# Fitting a nanobody to a divalent cation tolerance protein

How does one binder satisfy a surface where charged side chains, aromatic rings and exposed backbone sit close together? Covering nonpolar atoms usually pays, but every polar group pulled out of water needs a new partner. That is the problem posed by this site on a bacterial periplasmic divalent cation tolerance protein.

Target sequence: MDEARNAKDFGVVWTTLPEEAQARALARAIVEAGLGACVQRQAVRSTYLWQGALCDEAEWLLSIKTVRANFEPLARFIRDHHPYTVPEIVMLPWAASTPDYAQWVLETTRRAELPAANAGSGGASHDS

Starting nanobody: QWQLVESGGGLVQAGGSLRLSCTASGFTRPIADMGWYRQTAGNEREWVAWIDWLGLTEYADSVKGRFTISRDNAKNTVYLQMNSLKPEDTAVYYCAAMLEALPRPGARLYWGQGTPVTVSS

Here is the predicted structure of the unmutated complex.
Amino acid sequence: MDEARNAKDFGVVWTTLPEEAQARALARAIVEAGLGACVQRQAVRSTYLWQGALCDEAEWLLSIKTVRANFEPLARFIRDHHPYTVPEIVMLPWAASTPDYAQWVLETTRRAELPAANAGSGGASHDS
Amino acid sequence: QWQLVESGGGLVQAGGSLRLSCTASGFTRPIADMGWYRQTAGNEREWVAWIDWLGLTEYADSVKGRFTISRDNAKNTVYLQMNSLKPEDTAVYYCAAMLEALPRPGARLYWGQGTPVTVSS
Repeated sequence: MDEARNAKDFGVVWTTLPEEAQARALARAIVEAGLGACVQRQAVRSTYLWQGALCDEAEWLLSIKTVRANFEPLARFIRDHHPYTVPEIVMLPWAASTPDYAQWVLETTRRAELPAANAGSGGASHDS
Repeated sequence: QWQLVESGGGLVQAGGSLRLSCTASGFTRPIADMGWYRQTAGNEREWVAWIDWLGLTEYADSVKGRFTISRDNAKNTVYLQMNSLKPEDTAVYYCAAMLEALPRPGARLYWGQGTPVTVSS
């Protein structure tokens, strides 16, 4: 019970981007901001219906290892830098993790709180 | 009718500099991201530099530290400052733009016609 809830303090956030350059730029920026500990990039094909037409497109999936407390600032960061007005941003909480890896993710992402406080001062990044 | 118009290409000696520009007009939706790609004969286009509408940039490893992308959103113009040019940078350089899109559809690159750059040794 408590281990499952503690594991749910961590997770993977998924988002997809249409071009490799965008995925690479966003992955670097997420890590540099401390919003994710590790971002894996994968080429994927996305199949979906849009206005009655079947679409099949190459895209890039980002898998972002982070803490649940970062979800809101991470989602805001992704949205600000995403070409879609309604991008895929979903979090998959961990069921379990090894303790050393969870600790590394926690330590690596703690700086995100400073950027969130700075974003609240924030006319600067909104305004630019 | 939309347009992406590149300029600034040409012949330059190794070690020299060029500044490319690309102006977008006639698009019916806002431009989200812009970038530069290049292509040599017989090869696929390769990404060179990318900038989003808030100024987040990224570069191909082969040009980091030598090339700088920037944009002027009021003019719908993207620039590529190319310094310390090498013969390997010889290519046709293409401007690319990506429009704002709803969930997935319409997220594609729009291309300029290209501007040739030749770097002589």

Every structure and outcome here comes from computation, and none has been measured. Each step tries a replacement on the best design so far. Numbering runs sequentially along each chain, without an antibody scheme.

## 1. L109I

Binder L109, in the CDR3 loop, rests against target E19. Does L109I make the binder less sticky?

Yes, it is predicted to be less sticky, and the variant has no reliable pose. Isoleucine branches closer to the backbone and may fit poorly here, though no contacts are available to confirm that. Leucine stays.

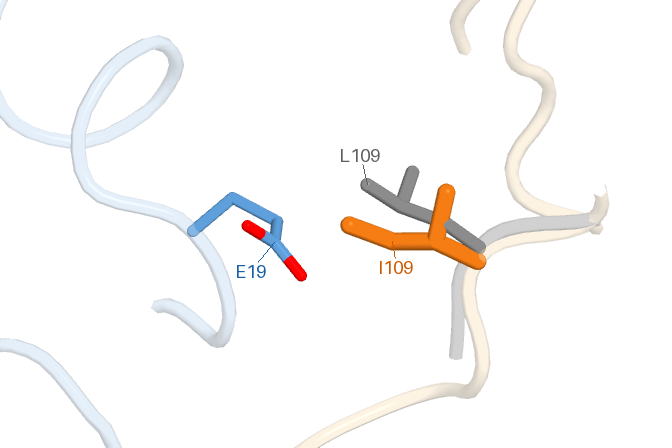
L109I overlaid on the earlier pose beside target E19, with the old side chain gray, the new one orange and target residues blue. Each close-up shows one of several predicted models, with close polar atoms joined by dashes; a bond that most other predictions lack is treated as absent in the text.

## 2. E58Q

In CDR2, binder E58 lies against R24 and A25 of a target helix and forms salt bridges with its R24 and R28. What is the verdict on E58Q?

Detrimental, by prediction, with the binder's placement left uncertain. Glutamine is about the size of glutamate but uncharged, so losing the salt bridges is the likely cost. Glutamate is kept.

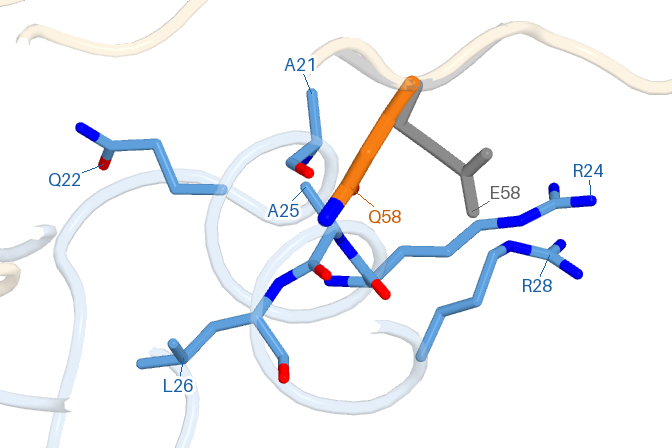
E58Q overlaid on the earlier pose, near target R24, A25 and R28.

## 3. A32W

Binder A32, in CDR1, touches P83 in a target loop. Could A32W give a tighter hold?

No, the predicted hold is looser, and no convincing arrangement emerges. A bulky indole probably crowds a spot that suits a methyl group, so alanine remains.

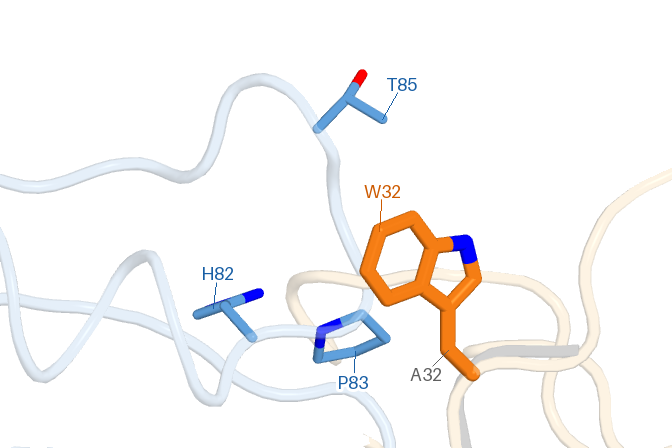
A32W overlaid on the earlier pose, near target H82, P83 and T85.

## 4. P105A

Binder P105, in CDR3, sits against Y48 and W50 on a target strand. Is binding lost with P105A?

No, predicted binding improves. A105 still touches target W50, and its backbone now hydrogen bonds to target Y48. Binder L102 also gains contact with target W50. Removing proline frees a backbone NH and relaxes the loop's geometry, either of which could explain the gain. P105A is carried forward.

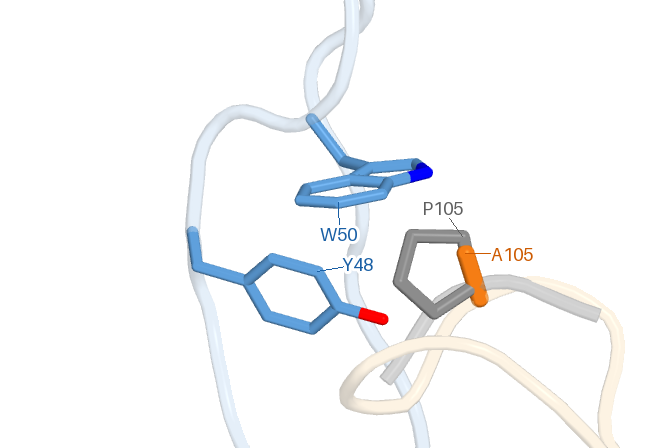
P105A with target Y48 and W50.

## 5. L54R

Binder L54, in CDR2, leans on the target's helical residues D80 and H81. Is the L54R variant less sticky?

Yes, far less in the prediction, and it cannot be placed with confidence. Arginine might seem a natural partner for target D80, but leucine's compact, nonpolar surface apparently matters more. The replacement is dropped.

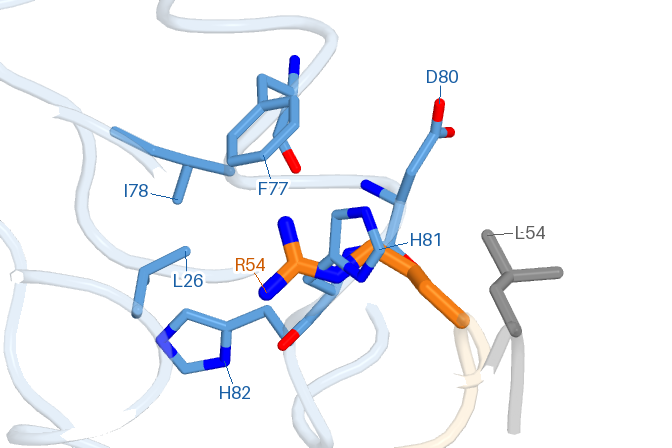
L54R overlaid on the earlier pose, near target F77, D80 and H81.

## 6. D52I

Binder D52, also in CDR2, hydrogen bonds to target H81. What is the verdict on D52I?

The computed effect is detrimental, and the pose is uncertain. Isoleucine's side chain cannot hydrogen bond, which probably deprives the histidine of a useful partner. Aspartate stays.

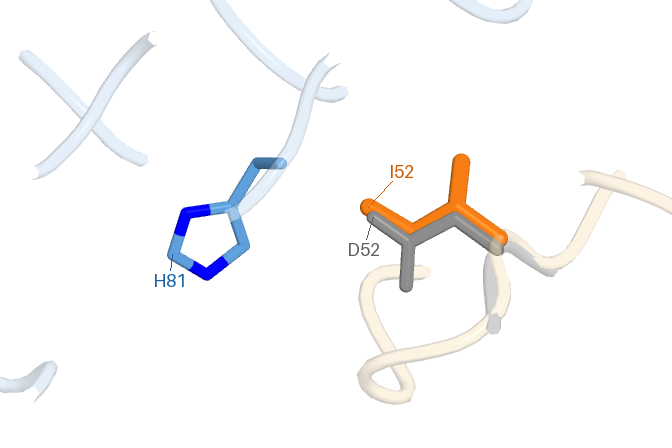
D52I with target H81.

## 7. L56V

Binder L56, in CDR2, nestles among A25, A29 and H81 on the target's helices. Could L56V tighten the hold?

No, the modelled hold is far looser, with no dependable pose. Valine is also nonpolar, but it is shorter and branches earlier, so it probably cannot reach across this patch. Leucine is retained.

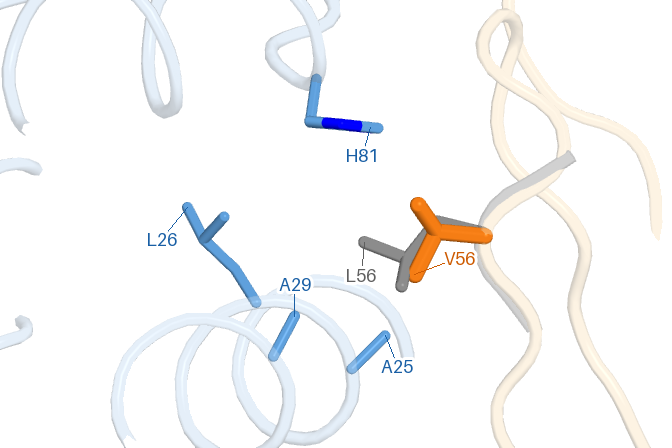
L56V overlaid on the earlier pose, near target A25, A29 and H81.

## 8. E58F

Binder E58 lies along target R24, A25 and R28, pairing its charge with the arginines. Is binding lost with E58F?

Yes, predicted binding declines sharply, and the placement is unreliable. Aromatic rings can stack on arginine, but here that seems no substitute for a negative charge. Phenylalanine's bulk may explain why it costs more than glutamine does. Glutamate stays again.

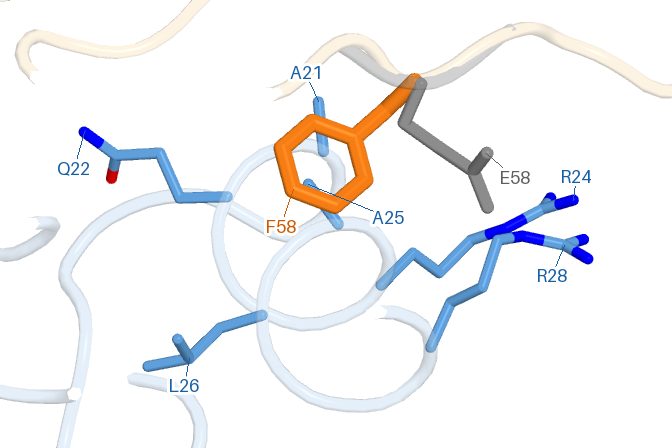
E58F overlaid on the earlier pose, near target R24, A25 and R28.

## 9. A101I

Binder A101, in CDR3, hydrogen bonds through its backbone to the backbone of target P83 and T85. Does A101I make the binder less sticky?

No, it is predicted to be about equally sticky. I101 keeps those bonds and adds contact with target Y84, to no clear benefit. The backbone seems to do the work here, and the best design so far keeps alanine.

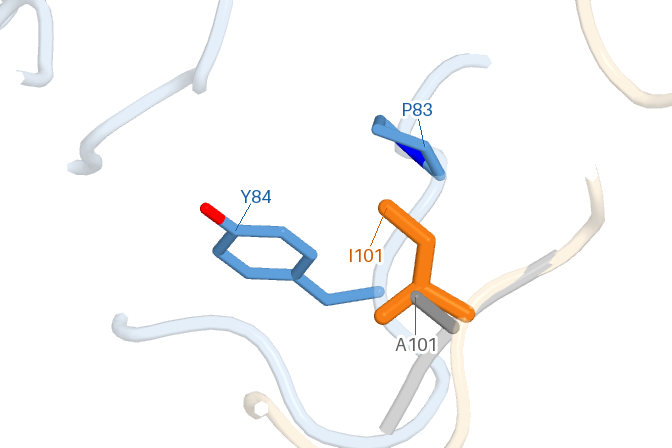
A101I with target P83 and Y84.

## 10. W50D

The binder's own W50, in CDR2, covers A21 and Q22 on a target helix. What is the verdict on W50D?

Strongly detrimental in the prediction, with no trustworthy pose. Aspartate probably leaves much of that surface uncovered while putting a charge where water has limited access. Tryptophan remains.

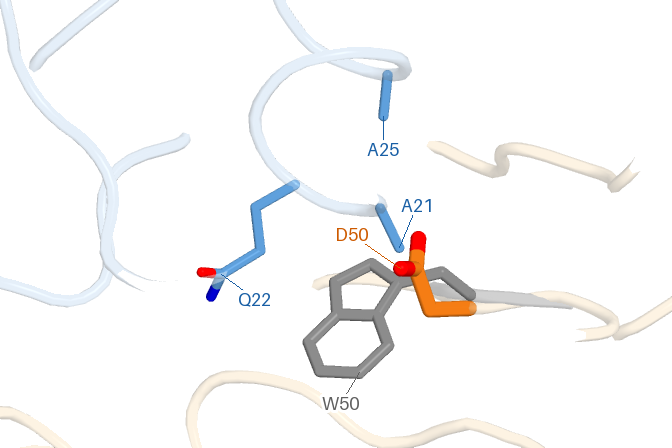
Binder W50D overlaid on the earlier pose, near target A21, Q22 and A25.

## 11. D52A

Binder D52 still makes its hydrogen bond to target H81. Could D52A give a tighter hold?

No, a looser one is predicted. Alanine makes no consistent contact with the target. Since small and large nonpolar side chains both fall short, the missing polar interaction is a likelier cause than crowding. Aspartate is kept.

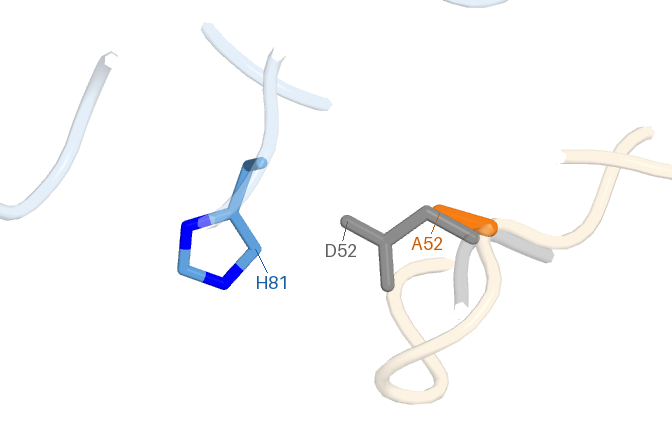
D52A with target H81.

## 12. L54D

Back in the same loop, binder L54 rests on target D80 and H81. Is binding lost with L54D?

Yes, computed binding falls steeply, and the binder has no settled placement. Repulsion from target D80 may contribute, but arginine also fares badly, so lost nonpolar packing is the simpler explanation. Leucine stays.

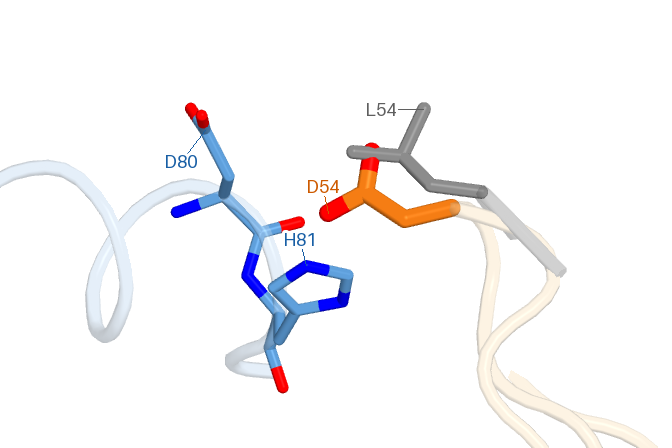
L54D overlaid on the earlier pose, near target D80 and H81.

## 13. G106E

Binder G106, in CDR3, has no lasting contact with the target. Does G106E make the binder less sticky?

No, it is predicted to become far stickier. E106 lies against target W50, while binder R104 gains contacts with target P18 and E57 and a salt bridge to target E19. Glutamate's methylene groups may supply packing surface that glycine lacks, and a less flexible loop may position the arginine better. G106E joins P105A in the best design so far.

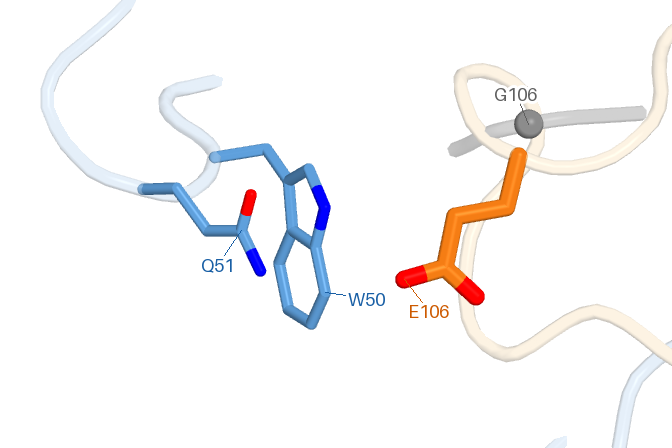
G106E with target W50 and Q51.

## 14. P103V

Binder P103, in CDR3, now sits against target Y48 and W50. What is the verdict on P103V?

Beneficial, by prediction. Valine touches the same aromatic residues, and binder R104 gains a hydrogen bond to the backbone of target P18. Valine plausibly preserves the nonpolar contact while letting the loop adjust. P103V is carried forward.

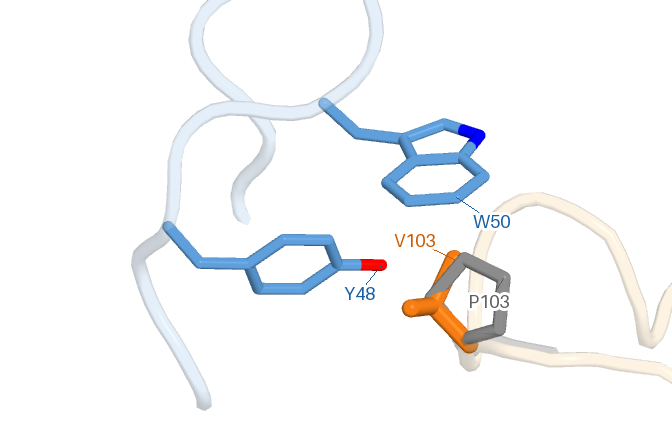
P103V with target Y48 and W50.

## 15. D33Q

Binder D33, in CDR1, touches target Q22 and hydrogen bonds to it. Could D33Q tighten the hold?

No, the computed hold is looser. Glutamine keeps the packing and the hydrogen bond, so the contacts do not explain the decline. Aspartate remains.

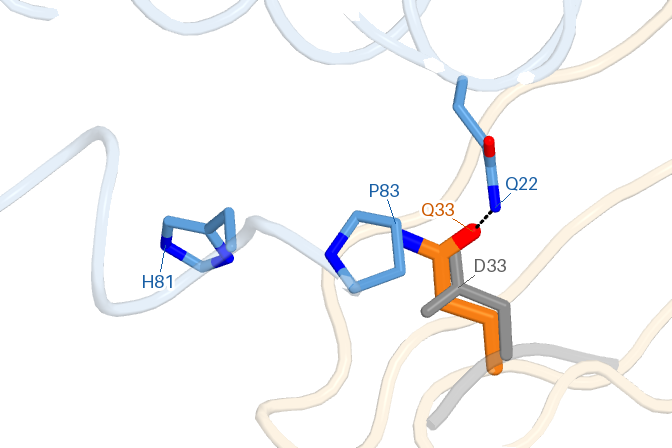
D33Q with target Q22, H81 and P83.

## What this target wants from a binder

The best design overall is P103V/P105A/G106E. Its predicted binding is far better than that of the start, and its interface is modelled with confidence.

Final sequence: QWQLVESGGGLVQAGGSLRLSCTASGFTRPIADMGWYRQTAGNEREWVAWIDWLGLTEYADSVKGRFTISRDNAKNTVYLQMNSLKPEDTAVYYCAAMLEALVRAEARLYWGQGTPVTVSS

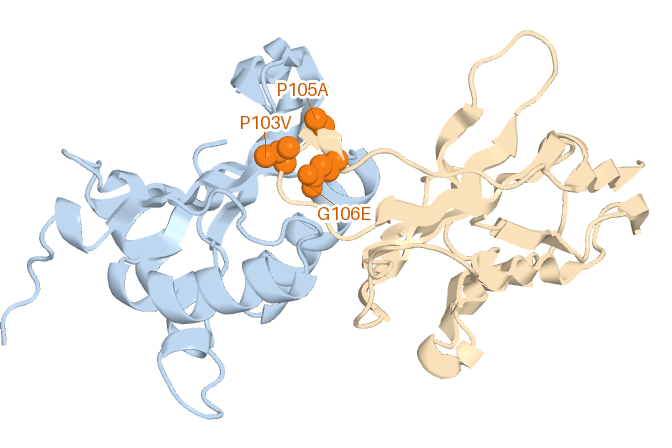
The final complex, with the target pale blue, the binder pale orange and side chains that differ from the start shown as orange spheres.

Against the target's helices, the predictions favor a closely fitted CDR2. That means a broad aromatic at binder position 50, leucines at 54 and 56, an aspartate at 52 to hydrogen bond with target H81, and a negative charge at 58 facing target R24 and R28. Elsewhere, binder A32, D33 and L109 each outrank the one alternative tried.

Around target Y48 and W50, the predictions favor a CDR3 with valine at 103 and alanine at 105 in place of prolines, and glutamate at 106 in place of glycine. Each of these comes with new contacts for a neighbor, binder L102 or R104, which suggests that the shape of the whole loop matters. Binder position 101 bonds through its backbone and accepts alanine or isoleucine. Binder W47, D61, M98 and R104 also contact the target, though no replacement tests them.

The predictions argue most strongly against putting a charge at binder position 54, shortening L56, or trading binder W50 for aspartate or E58 for phenylalanine. They also disfavor neutralizing E58 and adding bulk at position 32. Even swaps that look conservative, such as leucine to valine or isoleucine, can weaken predicted binding at this site.